The target is the ribosomal processing cysteine protease Prp from Clostridia.

Target sequence: MITVNIVRDKSGFIWQYIVDGHAGYDEAGKDIICAAVTAVAYTGINALMELAGIKSYGLENGYMICSVPTDISPELKEKVSIILETVAVGFKQLELSYGDYVTVLDEEV

Starting binder sequence: SNNSRLAKVLGALAAVQAGRANGMSPEEIEKLIDAAIEIIEKAQRGEKDIDLEKYGFSEEVTAFLYFFKNLMIN

In silico complex, binder last:
């Protein structure tokens, strides 16, 4: 099971996503779902860097964590929101097609 | 199988994306692609103990290889 956690503030702004686990869709090294989740996750990371000038991700204890500062300008927040909502759409499409192997948790904190 | 080849193609994409995220040159990214494919091939042979430190990448890029291996092996 791969778990994707999408973290929103109380206004609905996505400021973090976390990727963890293993899909178990196929044998080790053949799991195309793991590879697809990685591609969506890195698309968000690279889009934040190239389009918003934000370099904020890390890999810790086998987890991928992408975070955005929440004290940014309203103009930058709008750009980031489009990027991260697009990434969330990608993860949710994988969940729709492969829900036995990918779970998306969309939470406000 | 077809999933075996697709996993390698998608793994190469992930390596390109991770390499770009870490500011790697095209030559360094090529080496990262080779490492990602080798991890997949070893996983396909049932190998679980893969020495990721041997490739000589930076700490940040080696962390990608650990993350990628953990997704692909379990």
């Amino acid at each position: 099971m791969i778990t994707v956690n999408i973290v929103r503030d109380k206004s609905g702004f996505i400021w973090q996503y976390i990727v963890d686990g293993h899909a178990g869709y196929d044998e080790a090294g053949k799991d195309i779902i793991c590879a697809a989740v990685t591609a969506v996750a890195y698309t968000g990371i690279n889009a934040l860097m190239e389009l918003a000038g934000i370099k904020s991700y890390g890999l810790e204890n086998g987890y991928m964590i992408c975070s955005v500062p929440t004290d940014i300008s309203p103009e930058l927040k709008e750009k980031v929101s489009i990027i991260l909502e697009t990434v969330a759409v990608g993860f949710k499409q994988l969940e729709l097609s492969y829900g036995d192997y990918v779970t998306v948790l969309d939470e406000e904190v | 199988s077809n999933n075996s080849r697709l996993a390698k193609v998608l793994g190469a994409l992930a390596a390109v994306q991770a390499g770009r995220a870490n500011g790697m040159s095209p030559e360094e990214i090529e080496k990262l692609i080779d490492a990602a494919i080798e991890i997949i091939e070893k996983a396909q042979r049932g190998e679980k103990d893969i020495d990721l430190e041997k490739y000589g990448f930076s700490e940040e890029v080696t962390a990608f290889l650990y993350f990628f291996k953990n997704l692909m092996i379990n």

All structures and binding outcomes described here are computed, and none is measured.

## Mutant 1

Following p.Val9Ala+p.Ile73Met, predicted affinity increases over the starting design. Binder position 9 has no lasting target contact with either side chain, while position 73 trades a faint touch on target His22 and Ala28 for one on Asp26. Nearby, binder Leu6 and Ala7 settle against target Ile32, and Ala7 also meets Asp31, as the first helix gives up contacts with target Asp26 and Lys30. This repacking may explain the gain, though neither swap can be credited alone. Both carry forward in the incumbent, the best design so far.

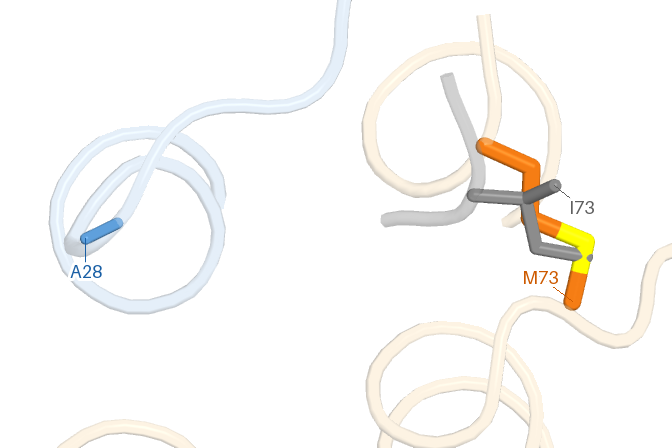
Binder swap p.Ile73Met near target Ala28, with the old side chain gray, the new one orange and the target blue. Here and below, any dashes link polar atoms that lie close in one sampled model; the text counts only contacts that most of the models share.

## Mutant 2

Flagging p.Asn74Met: predicted binding is about the same as the incumbent's. The binder's last residue exchanges a backbone hydrogen bond to target Lys30 for packing against Gly24. The two contacts may be of similar worth, and the swap is not kept.

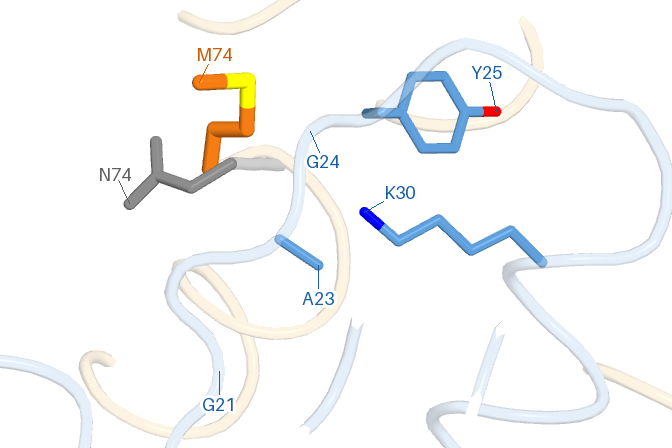
Binder swap p.Asn74Met with target Gly21, Ala23, Gly24, Tyr25 and Lys30.

## Mutant 3

With p.Leu6Phe+p.Ala14Gln included, the binder is expected to underperform the incumbent. Binder Phe6 rests on target Ile32, as leucine does. Binder Gln14 retains target Thr38 and adds packing and a hydrogen bond to Ala35, at its backbone. However, binder Ala7, Leu13 and Ala21 lose target Ile32, Ala39 and Met49, respectively. The added bulk may unseat the first helix, and both swaps are dropped.

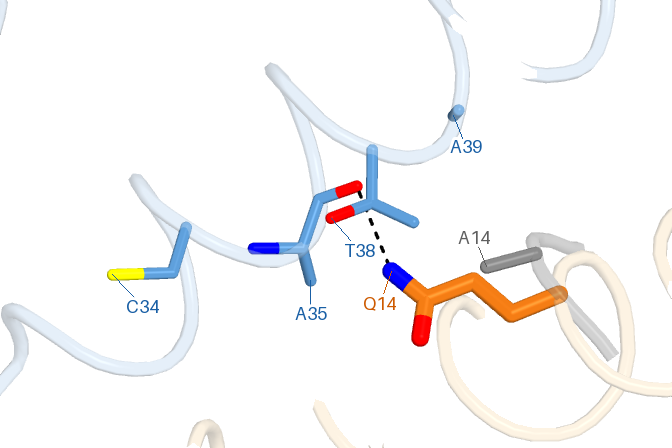
Binder swap p.Ala14Gln with target Cys34, Ala35, Thr38 and Ala39.

## Mutant 4

For the binder carrying p.Phe67Val, modelled association is strongly disfavored relative to the incumbent. Phe67, on the binder's third helix, nestles among target Val19, Leu59, Gly62, Tyr63 and Met64. With valine, no reliable complex is predicted. A short, branched side chain probably cannot fill this largely hydrophobic pocket, so Phe67 stays.

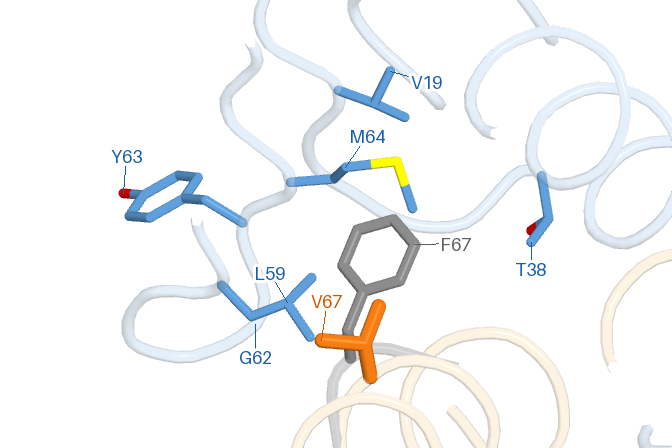
Binder swap p.Phe67Val with target Val19, Thr38, Leu59, Gly62, Tyr63 and Met64.

## Mutant 5

Following p.Arg20Tyr+p.Phe67Trp, computed affinity decreases against the incumbent. Binder position 20 replaces its salt bridge to target Glu50 with a hydrogen bond and leans on Asn46. Binder Trp67 reaches target Thr38 but loses Val19 and Tyr63. The binder also shifts, undoing the first-helix packing gained in mutant 1. The larger ring, the lost charge or both could be responsible, and neither swap is kept.

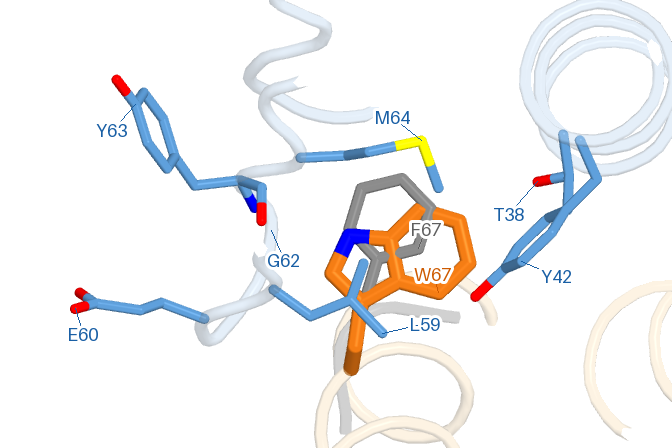
Binder swap p.Phe67Trp with target Thr38, Tyr42, Leu59, Gly62, Tyr63 and Met64.

## Mutant 6

Flagging p.Asn3His: predicted to be tighter than the incumbent. At the start of the binder's first helix, Asn3 only lies against target Ile32. Histidine keeps that contact and adds both packing and a hydrogen bond with target Asp31. Its flat, polar ring seems suited to a spot where an acidic residue adjoins a hydrophobic one. His3 joins the incumbent.

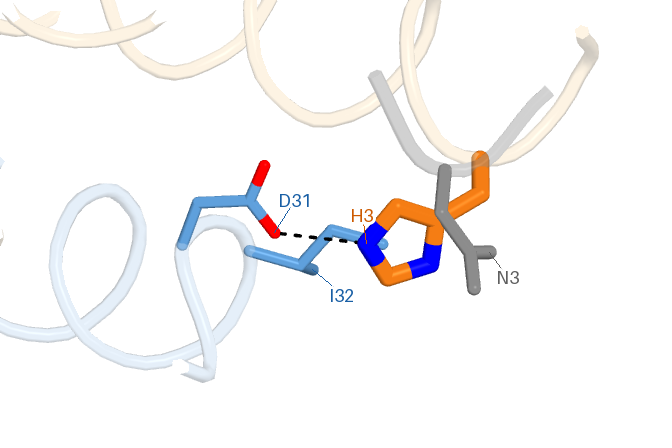
Binder swap p.Asn3His with target Asp31 and Ile32.

## Mutant 7

As long as p.Ala7Arg+p.Phe67His is included, the binder is expected to fall far short of the incumbent. It cannot be placed on the target with confidence, so only the old contacts offer clues. Arginine may crowd target Asp31 and Ile32, where binder Ala7 fits, while histidine would bring polarity into the pocket that holds binder Phe67. Both swaps are discarded.

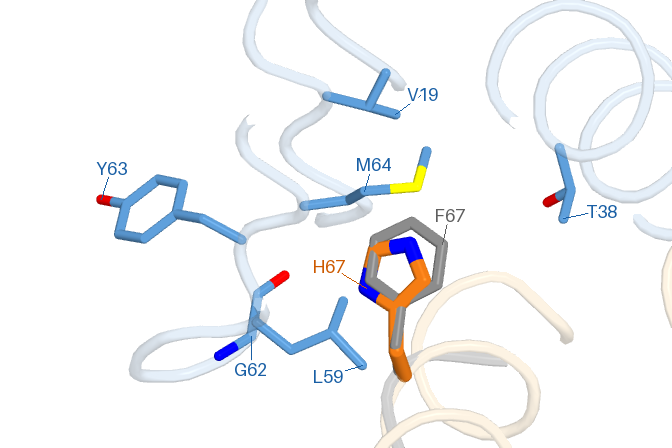
Binder swap p.Phe67His with target Val19, Thr38, Leu59, Gly62, Tyr63 and Met64.

## Mutant 8

For the binder carrying p.Asn22Tyr+p.Phe67Tyr, predicted association is much less favorable than the incumbent's. Binder position 22 moves its hydrogen bond from target Tyr57 to Tyr42 and packs against both. Binder Tyr67 hydrogen-bonds to target Thr38 but leaves Gly62 and Tyr63, and binder Gln17 loses its bond to the backbone of target Ala39. Accommodating a hydroxyl may misalign the ring at 67, although the swap at 22 could contribute too. Neither is retained.

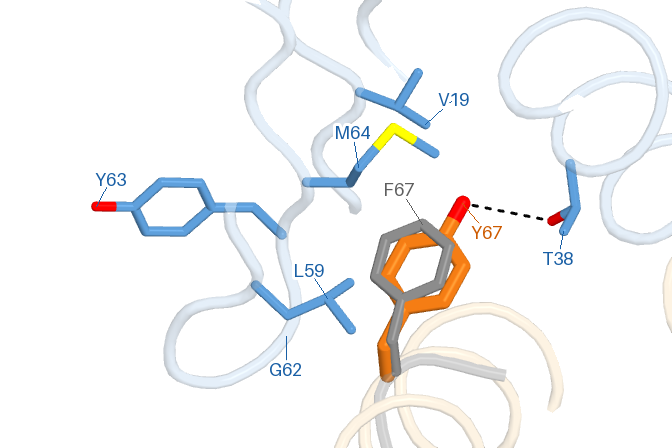
Binder swap p.Phe67Tyr with target Val19, Thr38, Leu59, Gly62, Tyr63 and Met64.

## Mutant 9

Following p.Leu71Tyr, modelled affinity falls below the incumbent's. Leu71, on the binder's third helix, contacts target Ile2, Gly21 and Cys34. Tyrosine adds target Val19 and Asp20, plus a backbone hydrogen bond to Lys30. Meanwhile binder Phe67 loses target Val19, and binder Phe68 loses target Thr38. The larger ring appears to gain its contacts at its neighbors' expense, so leucine stays.

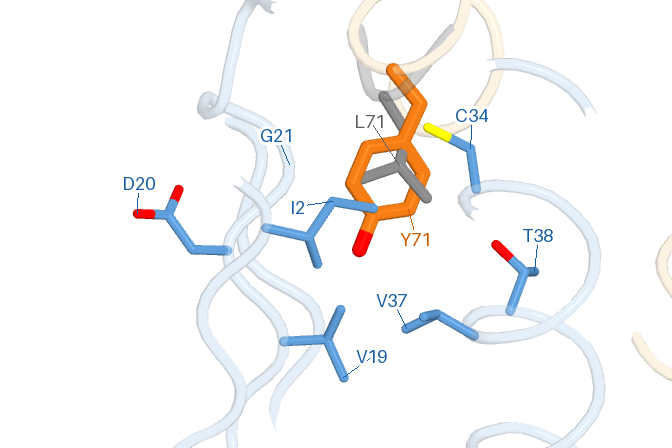
Binder swap p.Leu71Tyr with target Ile2, Val19, Asp20, Gly21 and Cys34.

## Mutant 10

Flagging p.Ala18Arg: predicted to be far looser than the incumbent. Ala18, on the binder's first helix, sits against target Tyr42, whereas the mutant yields no trustworthy binding arrangement. A space that suits a methyl group probably cannot take a long, charged side chain. The swap is rejected.

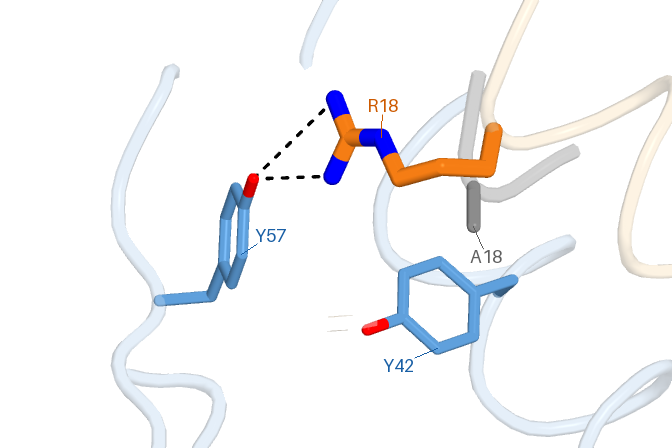
Binder swap p.Ala18Arg with target Tyr42 and Tyr57.

## Mutant 11

With p.His3Lys+p.Phe67Val included, the binder is expected to trail the incumbent by a wide margin. Its position on the target becomes uncertain. Lysine might in principle pair with target Asp31, but valine at binder position 67 already causes a similar collapse alone, so little can be learned about Lys3. The incumbent stands.

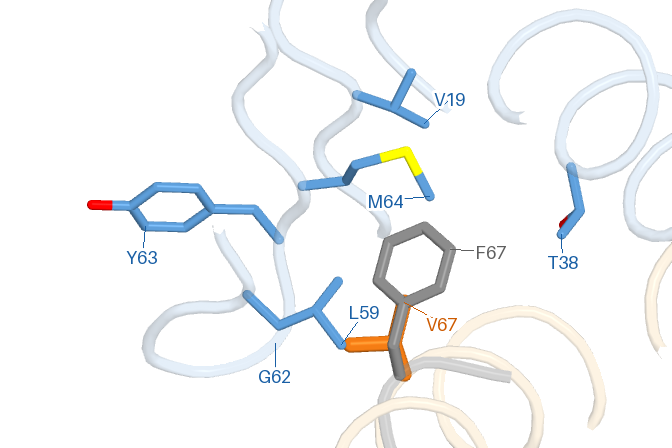
Binder swap p.Phe67Val with target Val19, Thr38, Leu59, Gly62, Tyr63 and Met64.

## Mutant 12

For the binder carrying p.Met72Lys, computed association is heavily disfavored relative to the incumbent. Met72, near the end of the binder's third helix, lies across target Asp31, Cys34 and Ala35. Lysine merely grazes target Ala23 and Gly24 and forms no salt bridge with Asp31. Binder Ala7 and Phe68 also lose packing. The charged tip probably resists burial where neutral methionine fits, and Met72 is retained.

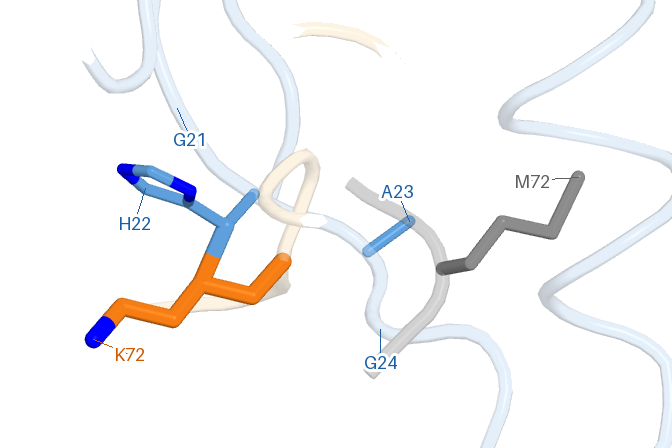
Binder swap p.Met72Lys with target Gly21, His22, Ala23 and Gly24, the old binder superimposed on the new pose.

## Mutant 13

Following p.Ala18Ile, predicted affinity drops sharply from the incumbent's. As with arginine, no dependable complex emerges. Since charged and hydrophobic replacements fare alike, size is the likelier problem opposite target Tyr42. The binder keeps Ala18.

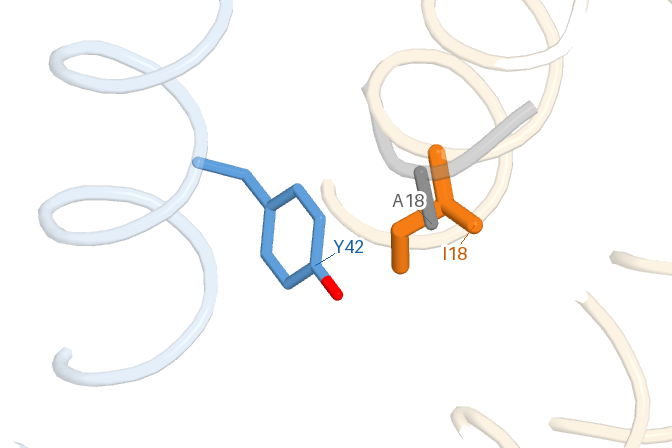
Binder swap p.Ala18Ile with target Tyr42.

## Mutant 14

Flagging p.Gly11Leu: modelled as much looser than the incumbent. At this position on the binder's first helix, glycine and leucine both just brush target Ala35. On the third helix, binder Phe68 moves from target Thr38 to Ala35, which binder Met72 loses. Leucine may disturb how the binder's helices fit together, but the contacts do not explain so large a loss. Gly11 stays.

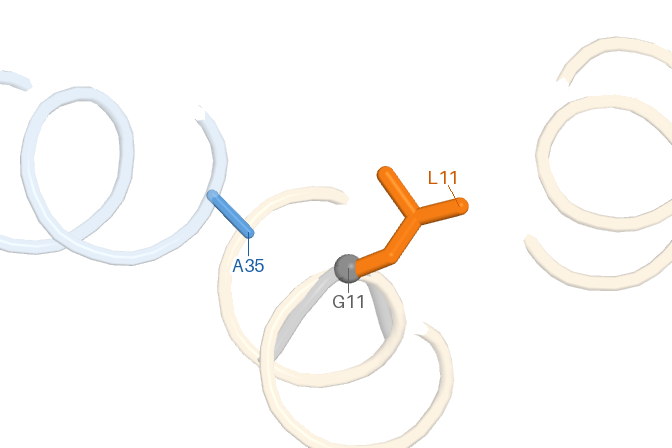
Binder swap p.Gly11Leu with target Ala35.

## Mutant 15

As long as p.Phe64Met is included, the binder is expected to underperform the incumbent. On the binder's third helix, methionine preserves phenylalanine's contact with target Tyr42 and adds Leu59. Yet binder Ala21 parts from target Met49 and Tyr57, and binder Gln17 loses its hydrogen bond to target Ala39. The rigid ring may brace this region better than a flexible chain does. The swap is dropped.

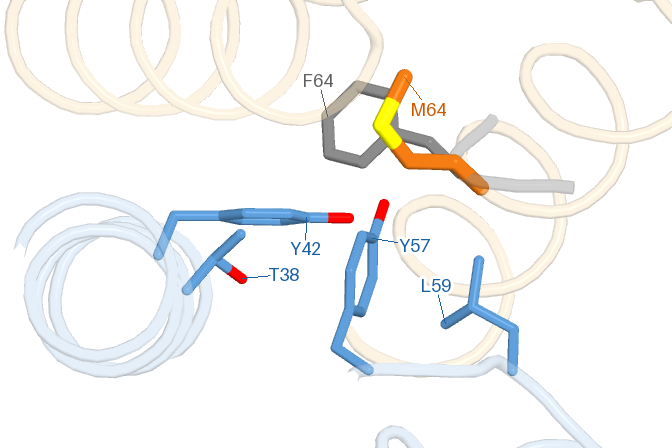
Binder swap p.Phe64Met with target Thr38, Tyr42, Tyr57 and Leu59.

## Mutant 16

For the binder carrying p.Leu10Pro+p.Phe67Leu, predicted association is far weaker than the incumbent's. No convincing placement is found. Proline is likely to disrupt the helix where binder Leu10 meets target Ala35, and leucine at binder position 67 lacks the broad face of phenylalanine. Their effects cannot be separated, and neither carries forward.

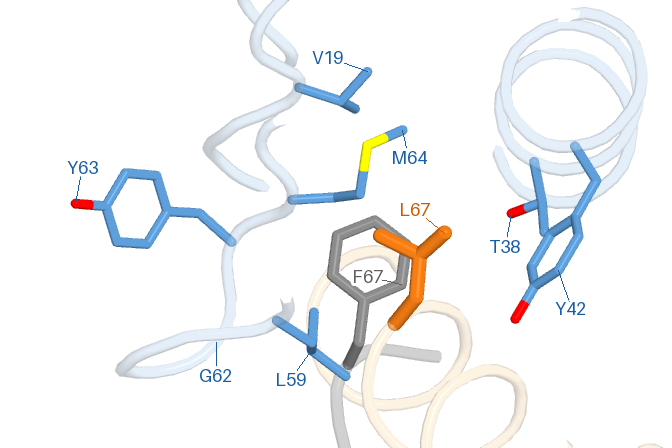
Binder swap p.Phe67Leu with target Val19, Thr38, Leu59, Gly62, Tyr63 and Met64.

## Mutant 17

Following p.Gly11Ile+p.Leu71Ile, computed affinity decreases steeply against the incumbent. Binder Ile11 only skims target Ala35, while binder Ile71 holds target Ile2 and Cys34 but loses Gly21. Binder Ala7 also comes away from target Asp31 and Ile32. The result echoes mutant 14, suggesting that bulk at 11 is costly, though the altered branching at 71 may matter as well. Both swaps are set aside.

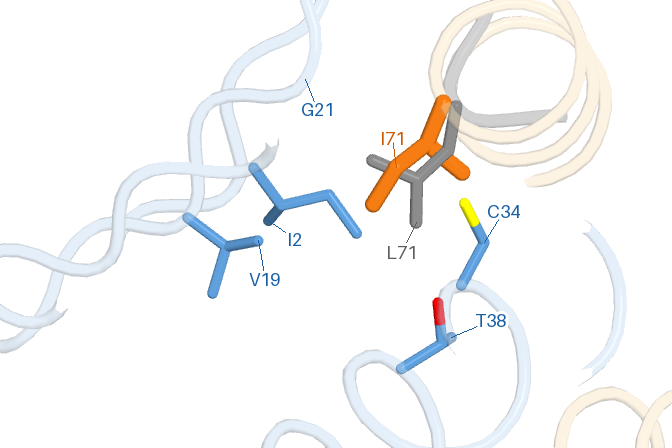
Binder swap p.Leu71Ile with target Ile2, Val19, Gly21, Cys34 and Thr38.

## Mutant 18

Flagging p.Gln17Phe: predicted to be far tighter than the incumbent. Gln17, on the binder's first helix, hydrogen-bonds to target Thr43 and the Ala39 backbone while touching Ala39 and Tyr42. Phenylalanine retains only the Ala39 packing and the bond from its own backbone to target Asn46. Binder Ala14 and Phe68 gain target Ala39 and Ala35, respectively, in place of binder Leu13 and Leu10, and the salt bridge from binder Arg20 to target Glu50 disappears.

The contacts alone do not account for so large a gain. One possibility is that glutamine's hydrogen bonds scarcely repay the cost of shedding water, whereas burying a nonpolar ring against the target helix is favorable. Phe17 joins the incumbent.

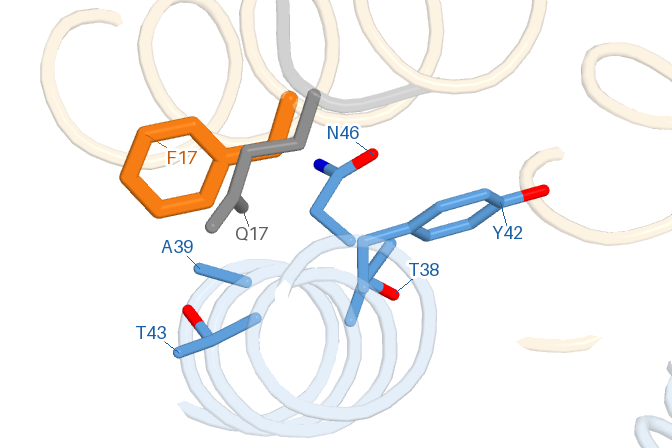
Binder swap p.Gln17Phe with target Thr38, Ala39, Tyr42, Thr43 and Asn46.

## Final design

The best design overall is mutant 18, which carries p.Asn3His+p.Val9Ala+p.Gln17Phe+p.Ile73Met. It is predicted to bind far better than the starting design, and its interface is modelled with confidence.

Final binder sequence: SNHSRLAKALGALAAVFAGRANGMSPEEIEKLIDAAIEIIEKAQRGEKDIDLEKYGFSEEVTAFLYFFKNLMMN

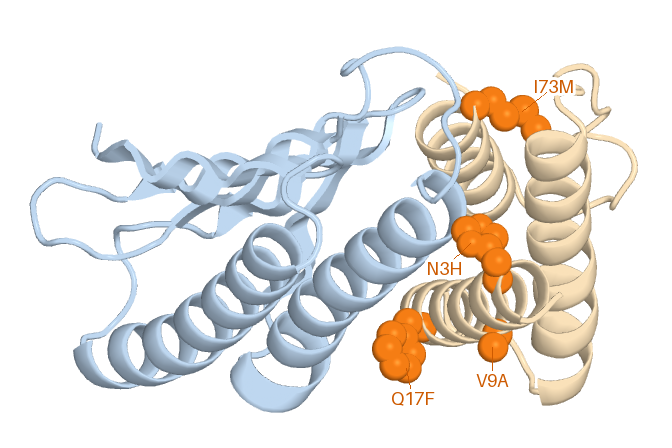
The whole final complex, with the target pale blue, the binder pale orange and the side chains that differ from the start as orange spheres.

## What the target wants

The predictions favor a mostly nonpolar face, formed by the binder's first and third helices, against the target stretch from Asp31 to Asn46 and the neighboring strands.

On the binder's third helix, they favor Phe67 in the pocket of target Val19, Leu59, Gly62, Tyr63 and Met64. Every mutant replacing it fares worse, though only valine is tested alone. Binder Phe64 is preferred to methionine against target Tyr42, and binder Leu71 and Met72 are preferred to tyrosine and lysine, respectively, around target Cys34.

On the binder's first helix, they favor a hydrogen-bonding ring, His3, beside target Asp31 and Ile32, and a hydrophobic ring, Phe17, over target Ala39. Small residues appear just as important: binder Ala18 against target Tyr42, and binder Gly11 near target Ala35. The binder's terminal position 74 accepts either asparagine or methionine.

The predictions argue against bulk at binder positions 11 and 18, a positive charge at 72, a large ring at 71 and a smaller side chain at 67. They also caution against judging a swap by its own new contacts, since these often come with lost packing elsewhere on the interface.